The binder covered a mostly helical surface of the target, an ABM domain-containing protein from Bacteroidota. Two helical stretches and an adjoining loop and strand made up the site, mixing hydrophobic side chains with lysines and glutamates.

The target sequence: MLIRLVKMHFSADSVAKFKETFQAVQPKIAAFKGCSAVQLLQDNTNPDVFFTISHWEDEQHLEDYRQSPLFRETWAIVKPMFLSKAEAWSLLAP

The starting binder, an antibody Fv: VH: QVQLVQSGAEVKKPGSSVKVSCKASGYTSYKTTWNWVRQAPGQGLEYLGIIITNNGYINYNEKFKGRVTITADKSTSTAYMELSSLRSEDTAVYYCARESEDYSKKGSGISVWGQGTMVTVSS VL: DVVMTQSPLSLPVTLGQPASISCRSSQSLDERLLRLFLYWFQQRPGQSPRRLIYQASNRDSGVPDRFSGSGSGTDFTLKISRVEAEDVGVYYCMQFLQSQATFGQGTKLEIK

This is the structural model for those sequences.
Amino acid sequence: MLIRLVKMHFSADSVAKFKETFQAVQPKIAAFKGCSAVQLLQDNTNPDVFFTISHWEDEQHLEDYRQSPLFRETWAIVKPMFLSKAEAWSLLAP
Amino acid sequence: QVQLVQSGAEVKKPGSSVKVSCKASGYTSYKTTWNWVRQAPGQGLEYLGIIITNNGYINYNEKFKGRVTITADKSTSTAYMELSSLRSEDTAVYYCARESEDYSKKGSGISVWGQGTMVTVSS
Amino acid sequence: DVVMTQSPLSLPVTLGQPASISCRSSQSLDERLLRLFLYWFQQRPGQSPRRLIYQASNRDSGVPDRFSGSGSGTDFTLKISRVEAEDVGVYYCMQFLQSQATFGQGTKLEIK
Repeated sequence: MLIRLVKMHFSADSVAKFKETFQAVQPKIAAFKGCSAVQLLQDNTNPDVFFTISHWEDEQHLEDYRQSPLFRETWAIVKPMFLSKAEAWSLLAP
Repeated sequence: QVQLVQSGAEVKKPGSSVKVSCKASGYTSYKTTWNWVRQAPGQGLEYLGIIITNNGYINYNEKFKGRVTITADKSTSTAYMELSSLRSEDTAVYYCARESEDYSKKGSGISVWGQGTMVTVSS
Repeated sequence: DVVMTQSPLSLPVTLGQPASISCRSSQSLDERLLRLFLYWFQQRPGQSPRRLIYQASNRDSGVPDRFSGSGSGTDFTLKISRVEAEDVGVYYCMQFLQSQATFGQGTKLEIK
């Protein structure tokens, strides 16, 4: 199992729109083949910082999602909302 | 190769409940979505709700919230839709539907449908 | 709630002629998101629905290339370039945004 963590820092004006966008696409991501969990988390002290945690069967399933129209169009909507480059990690249990 | 086979037709009295089953074959054993749709005689399609077994997500059409319950059993690849407090206007064919496992349609929605289950509500 | 409005609701067509069915969403959403979740289904008499088009314009496997989908914003169209006898049935558009699908009213296609 591969865990994908993405950190995003939004402009304050974009936070409401980002949450709306994520709510619309979260069930679609969770239904993608090889995905077993998708969560949105907000930083406790900085409300403009968000994390997504997603669980994938393996790296190929994650890459298939990342090449999908779902990912491409979603990212095109949210990327302009960032104050800084998003950060991502693909993690395995030790 | 993916098939959805539903339980047989039912006749129910007003005020009772009905539980329709939908068994999938030809799928892998991983989690996936289950959708329920109905069609009253001579009418269009009406969405009831979804369960996503990957994370246990459930959402119901607000029109039916409080009367509809959707569940799934991973071990038998079977989903269930229960509708309570039946009325005559609930007479319809009830369909289950899922996405295909065709890899050319990554992230696709509803594509594979069951044969439908006729539920008749009459006194 | 999102309402999907189809036009026409009844479509008599001469064999071999084109047919066109429109679908309009009441909800104003980002064009990219709505298009990703816009589908067309065919229901032949006595049968379960069959998906024809996904993501507004992509044909499903086994769907003849005389079927095409297009559209943008809130307005979408299904076209049949040359209607055949097997095309008789009811056609539905569907949006599946925010995890609650809604269908158009259906368009009954009949041969004149």

All structures, and all verdicts on whether an edit strengthened, weakened or preserved binding, were computed rather than measured. Numbering is sequential along each chain. Binder residues are marked heavy or light, and all others belong to the target.

At the start, heavy CDR-H2 lay against target P27, A30, A31 and C35, while light CDR-L1 reached from V25 and K28 to the helix running from P69 to I77. Each mutant was built on the running best, initially this starting design, and compared with it.

Bearing heavy E99->D + light R32->E, the binder was predicted to bind the target less strongly. Heavy E99 had only grazed A31, whereas light R32 had rested against E73 and formed a salt bridge with it. The mutant could not be placed with confidence. Repulsion between the new glutamate and E73 was a plausible cause, though the two edits were not separated.

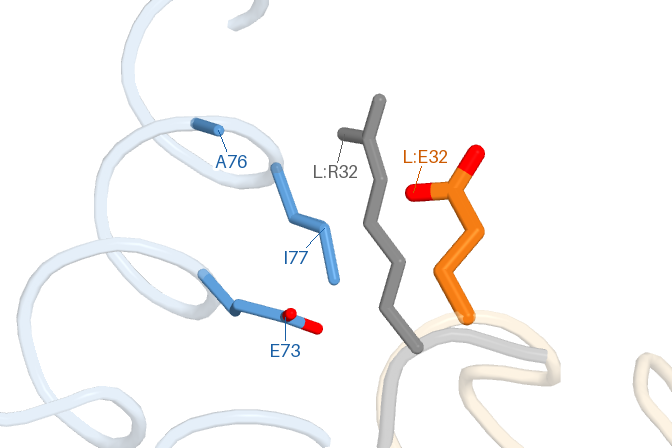
Light R32->E near target E73, A76 and I77, with the old side chain in gray, the new one in orange and target residues in blue. Each close-up shows one of several predicted models, with close polar atoms joined by dashes; the text counts only contacts that most of the models share.

As long as light F37->V was included, the binder was expected to fall far short of the running best. The phenylalanine had touched both K28 and L70, spanning the two helices. No reliable pose emerged for the mutant, but valine, although hydrophobic, was probably too short to cover that span.

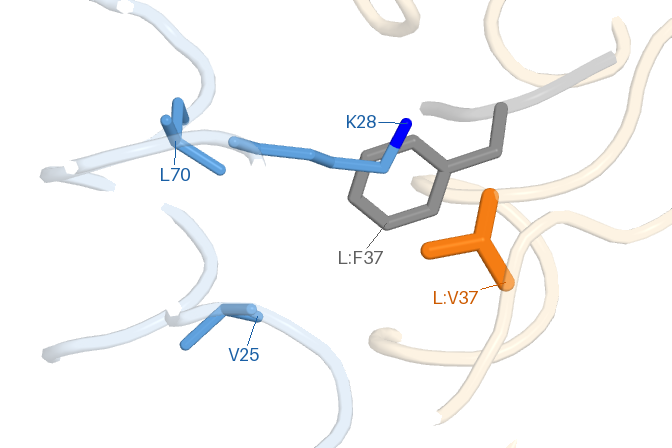
Light F37->V near target V25, K28 and L70.

With heavy I52->V + heavy G107->M, the modelled hold on the target was about unchanged. Heavy I52 had lain against P27 and A31, and the smaller valine met A30 instead. Heavy G107 had only brushed F32, while methionine reached both F32 and L70, and light L33 gained contact with E73. Gains and losses may have cancelled, or neither edit may have mattered much. The pair was not kept.

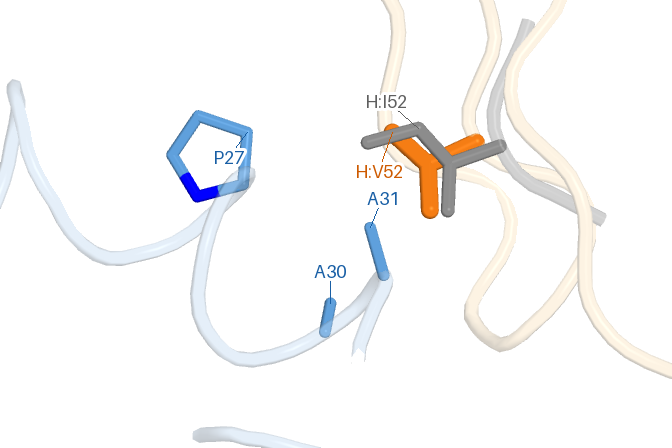
Heavy I52->V near target P27, A30 and A31.

With light L36->Q in place, the binder appeared in the prediction to underperform the running best by a wide margin. The leucine had nestled against P69 and E73, a helical turn apart, and the mutant's placement was uncertain. A polar amide was presumably a poor partner for the proline ring and the aliphatic part of the glutamate.

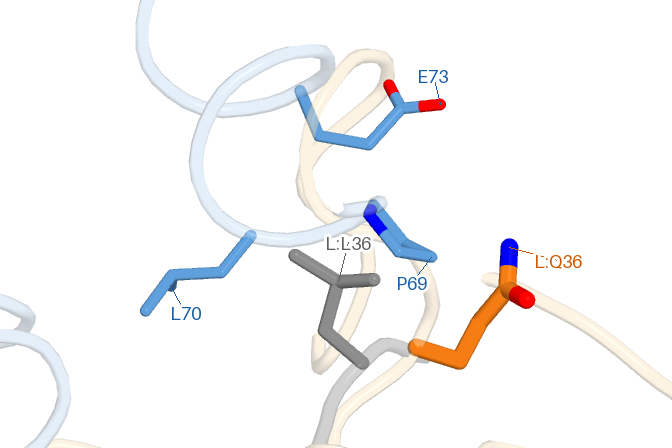
Light L36->Q, laid onto the earlier design's pose, with target P69, L70 and E73.

Bearing light F37->P, the binder was computed to bind far less strongly. No trustworthy pose showed what replaced the aromatic ring's contacts with K28 and L70. Proline has little reach and constrains the backbone, so it may have both left a gap and distorted CDR-L1.

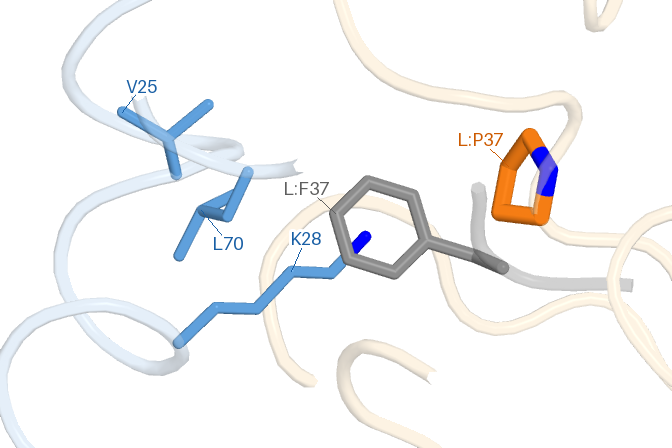
Light F37->P near target V25, K28 and L70.

A mutant that included heavy N54->L was expected to track the running best closely. The asparagine, in CDR-H2, had hydrogen-bonded to the backbone of A30 and C35. The leucine side chain could make no such bonds and leaned on S36 instead. That packing may have made up the difference, especially since surface hydrogen bonds compete with water and often contribute little. The asparagine stayed.

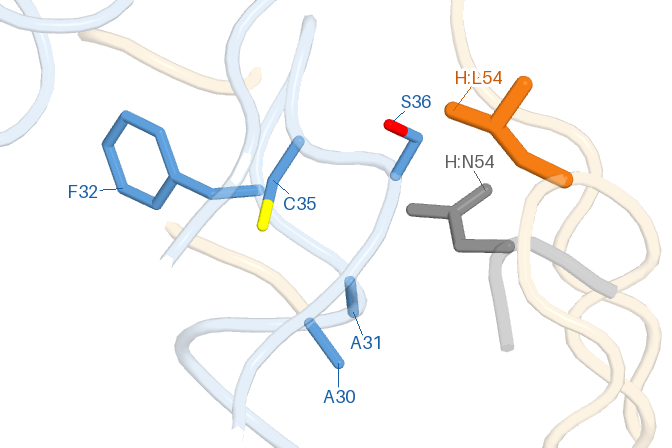
Heavy N54->L near target A30, A31, F32, C35 and S36.

With light F37->Q, the predicted hold on the target loosened greatly, and the mutant could not be positioned reliably. Glutamine has more reach than valine or proline, yet it too failed to stand in for the ring against K28 and L70. Together, the three replacements suggested that this spot needed a broad nonpolar face.

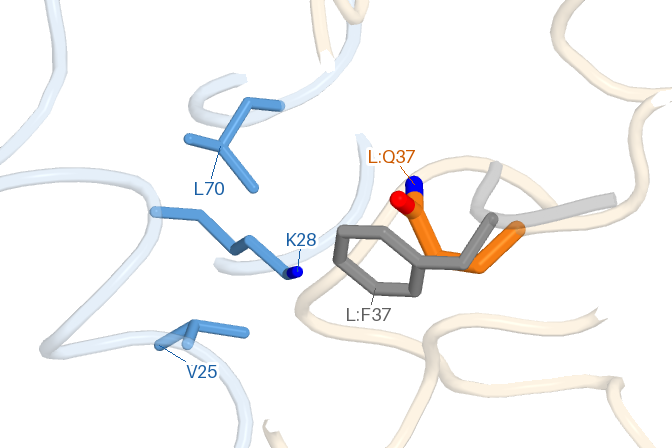
Light F37->Q, laid onto the earlier design's pose, with target V25, K28 and L70.

With heavy G109->W in place, the modelled binder appeared to outbind the running best. The glycine, in CDR-H3, had made no lasting contact with the target, whereas tryptophan settled against K28 and A31. Light L97 also gained a backbone hydrogen bond to K28. The large indole probably filled unused space over the lysine's hydrocarbon stem and the alanine's methyl group. This mutant became the running best.

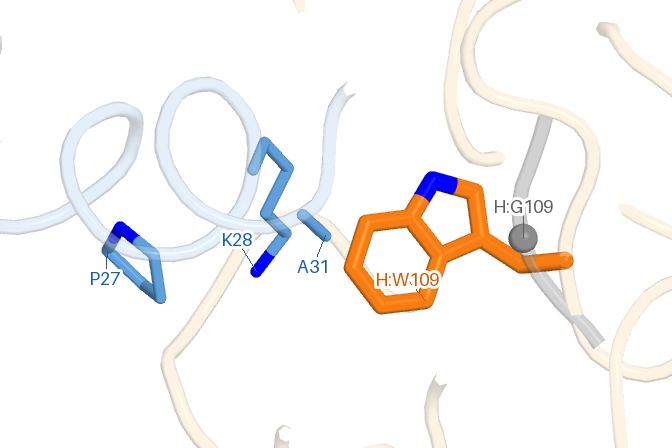
Heavy G109->W near target P27, K28 and A31.

Bearing light F96->D + light L97->I, both in CDR-L3, the binder was predicted to bind more strongly. Light F96 had touched K28 and hydrogen-bonded to it through the backbone, and the aspartate stayed against that lysine while forming a salt bridge with it. Light I97 kept the leucine's contact with A24 but not its backbone bond to K28. Elsewhere, heavy W109 picked up P27, light F37 picked up V25 and light Q98 picked up Q23, while light R32 lost its salt bridge to E73. Pairing the charge of K28 was an attractive explanation, but neither edit was tested alone. Both were carried forward.

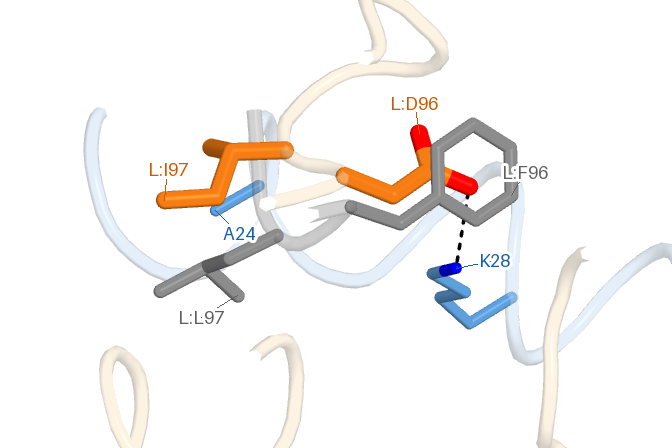
Light F96->D + light L97->I near target A24 and K28.

With heavy S29->R included, the binder was expected to stay level with the running best. The serine, in CDR-H1, had only skimmed K33, and the arginine found no steady partner. The position seemed too peripheral for the extra length or charge to count, and the edit was left out.

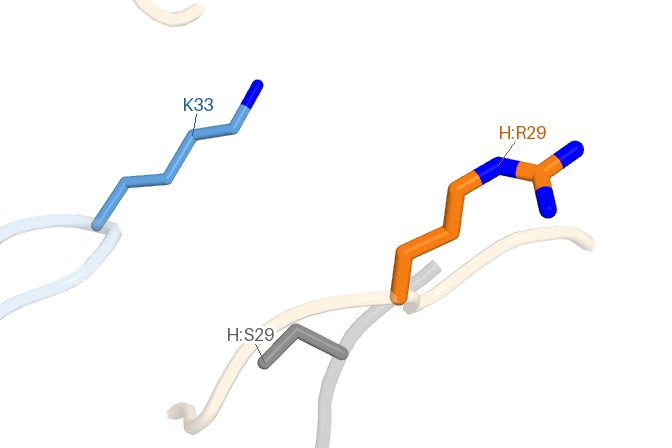
Heavy S29->R near target K33.

With heavy W109->L + light R32->Y, the computed hold on the target loosened. The tryptophan had covered P27, K28 and A31, but leucine scarcely reached A31. Light Y32 lay against I77, as the arginine had. New salt bridges joined light D30 to K17 and light R35 to E73, while light L36 lost its packing with L70 and light D96 its packing with K28. The contacts pointed to the missing indole as the likelier cause, without clearing the tyrosine. Neither edit was kept.

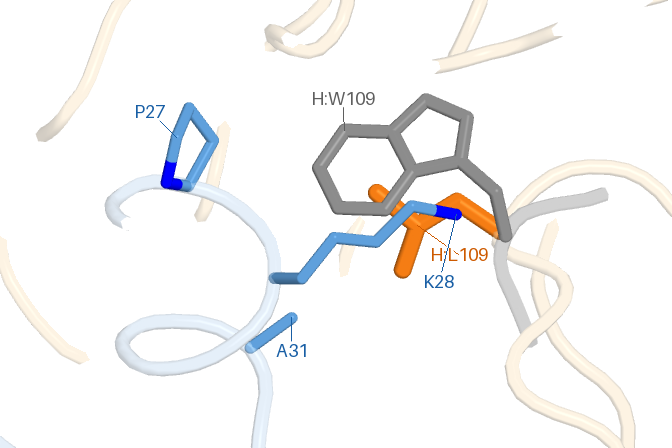
Heavy W109->L near target P27, K28 and A31.

With light S28->Y in place, the binder was predicted to underperform the running best. Neither serine nor tyrosine held a steady contact with the target from this CDR-L1 position, so the contacts did not explain the result.

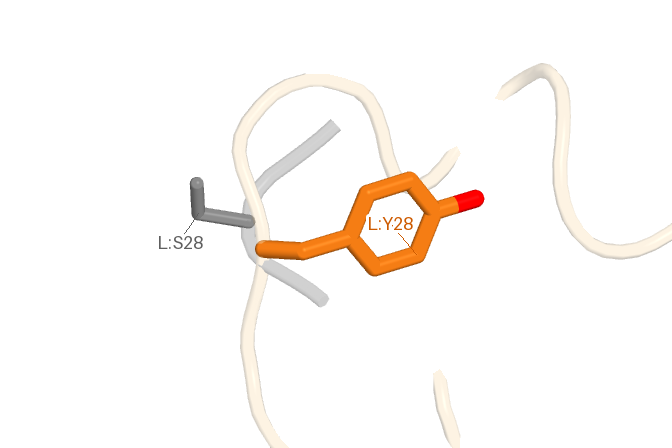
Light S28->Y, with no target residue close enough to be drawn.

Bearing heavy K106->D, the binder was computed to bind far more strongly. The lysine, in CDR-H3, had rested on F32, whereas the aspartate made no persistent contact. Heavy G107 gained a backbone hydrogen bond to K28, light L33 took over V25 from light F37, and light Q98 let go of Q23. The benefit therefore seemed indirect. Reversing the charge may have eased repulsion from a surface carrying K28 and K33, or allowed the loop to settle differently. This mutant became the running best.

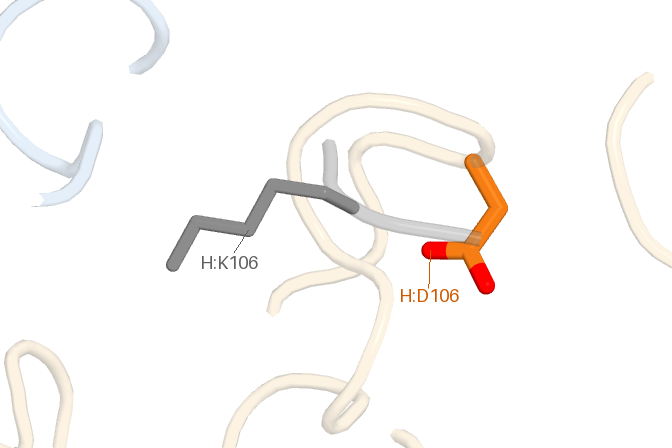
Heavy K106->D, with the old binder laid onto the new pose and no target residue close enough to be drawn.

As long as heavy N54->D + heavy Y103->E were included, the binder was expected to trail far behind the running best. Heavy N54 had hydrogen-bonded to the backbone of A30, F32 and C35, while heavy Y103 had bonded to the backbone of K28 and covered A31 and F32. Neither acidic replacement engaged the target steadily. Light L29 lost A24, light L36 lost E73 and light D96 lost its backbone bond to K28, although heavy K31 and heavy W109 gained A31 and light F37 regained V25. Carboxylates cannot donate hydrogen bonds to backbone carbonyls, which may have hurt at either position. The earlier tolerance of heavy N54->L cast suspicion on losing the tyrosine, but that test had used an uncharged residue in a different background.

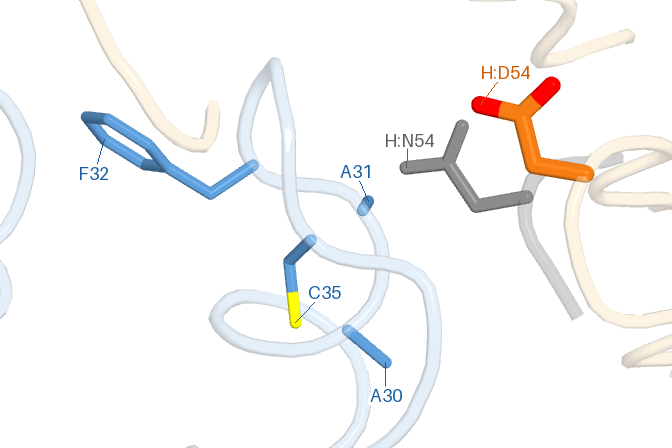
Heavy N54->D near target A30, A31, F32 and C35.

With light Q98->N, the modelled hold on the target loosened sharply. The glutamine, in CDR-L3, had sat against A24, which asparagine, one methylene shorter, hardly reached. Light L29 also lost A24, light D96 lost its packing with K28, and heavy N54 lost its bond to the F32 backbone. Light R32 recovered its contact and salt bridge with E73, but that did not compensate. Such scattered changes suggested that the shorter side chain altered how the whole binder sat.

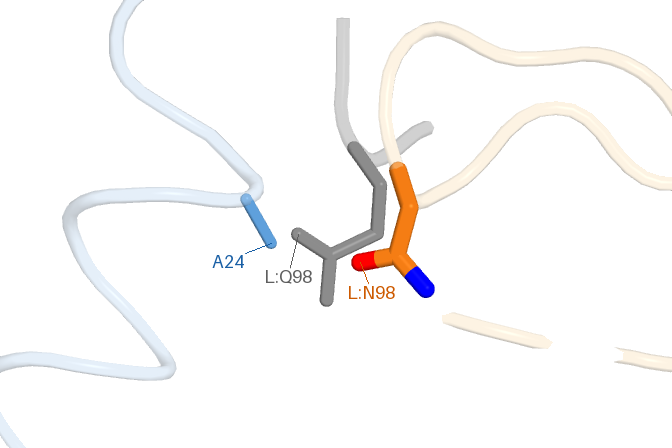
Light Q98->N near target A24.

With light L29->W in place, the binder appeared in the computation to underperform the running best. The leucine, in CDR-L1, had touched E20 and A24, and tryptophan retained only E20. Light L33 came away from V25 and light L36 from L70, and heavy N54 lost its bond to the F32 backbone. The indole was probably too bulky for a place that leucine already fitted, and the edit was dropped.

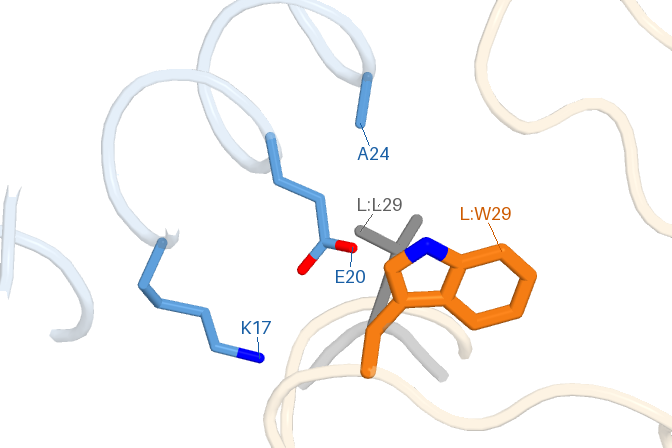
Light L29->W near target K17, E20 and A24.

The best design overall carried heavy K106->D + heavy G109->W + light F96->D + light L97->I. It was predicted to bind far more strongly than the start, and its interface was modelled with confidence.

Its sequence: VH: QVQLVQSGAEVKKPGSSVKVSCKASGYTSYKTTWNWVRQAPGQGLEYLGIIITNNGYINYNEKFKGRVTITADKSTSTAYMELSSLRSEDTAVYYCARESEDYSKDGSWISVWGQGTMVTVSS VL: DVVMTQSPLSLPVTLGQPASISCRSSQSLDERLLRLFLYWFQQRPGQSPRRLIYQASNRDSGVPDRFSGSGSGTDFTLKISRVEAEDVGVYYCMQDIQSQATFGQGTKLEIK

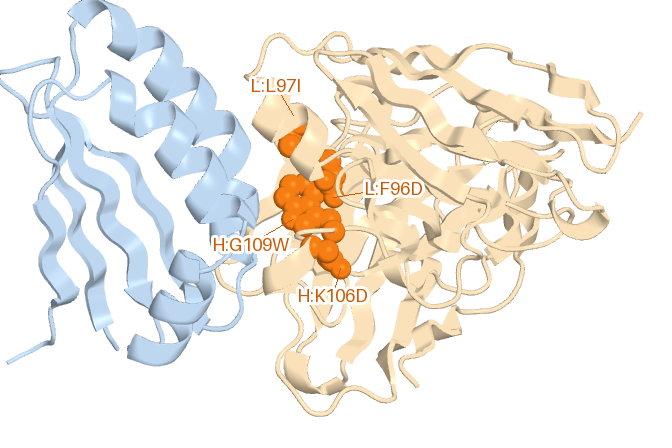
The whole final complex, with the target in pale blue, the binder in pale orange and the side chains that differ from the start as orange spheres.

The predictions favored a binder that surrounded target K28, with the aromatic rings of light F37 and heavy W109 against it, light D96 paired with its charge, and hydrogen bonds from heavy Y103 and heavy G107. They strongly preferred aspartate to lysine at heavy 106, even without a steady contact. Along the helices, they favored leucine at light 36 against P69, L70 and E73, leucine at light 29 against E20 and A24, and the full length of glutamine at light 98 against A24. Support for light D96 and heavy Y103 came only from paired edits. Heavy 29 tolerated arginine and heavy 54 tolerated leucine, and the best design did without a salt bridge to E73.

The changes to avoid, by the same predictions, were a smaller or polar residue at light 37, a polar one at light 36, a shorter one at light 98, and bulky aromatics at light 28 or light 29. Also disfavored were acids at heavy 54 and heavy 103 together, and the pairs that made light 32 acidic or removed the tryptophan at heavy 109.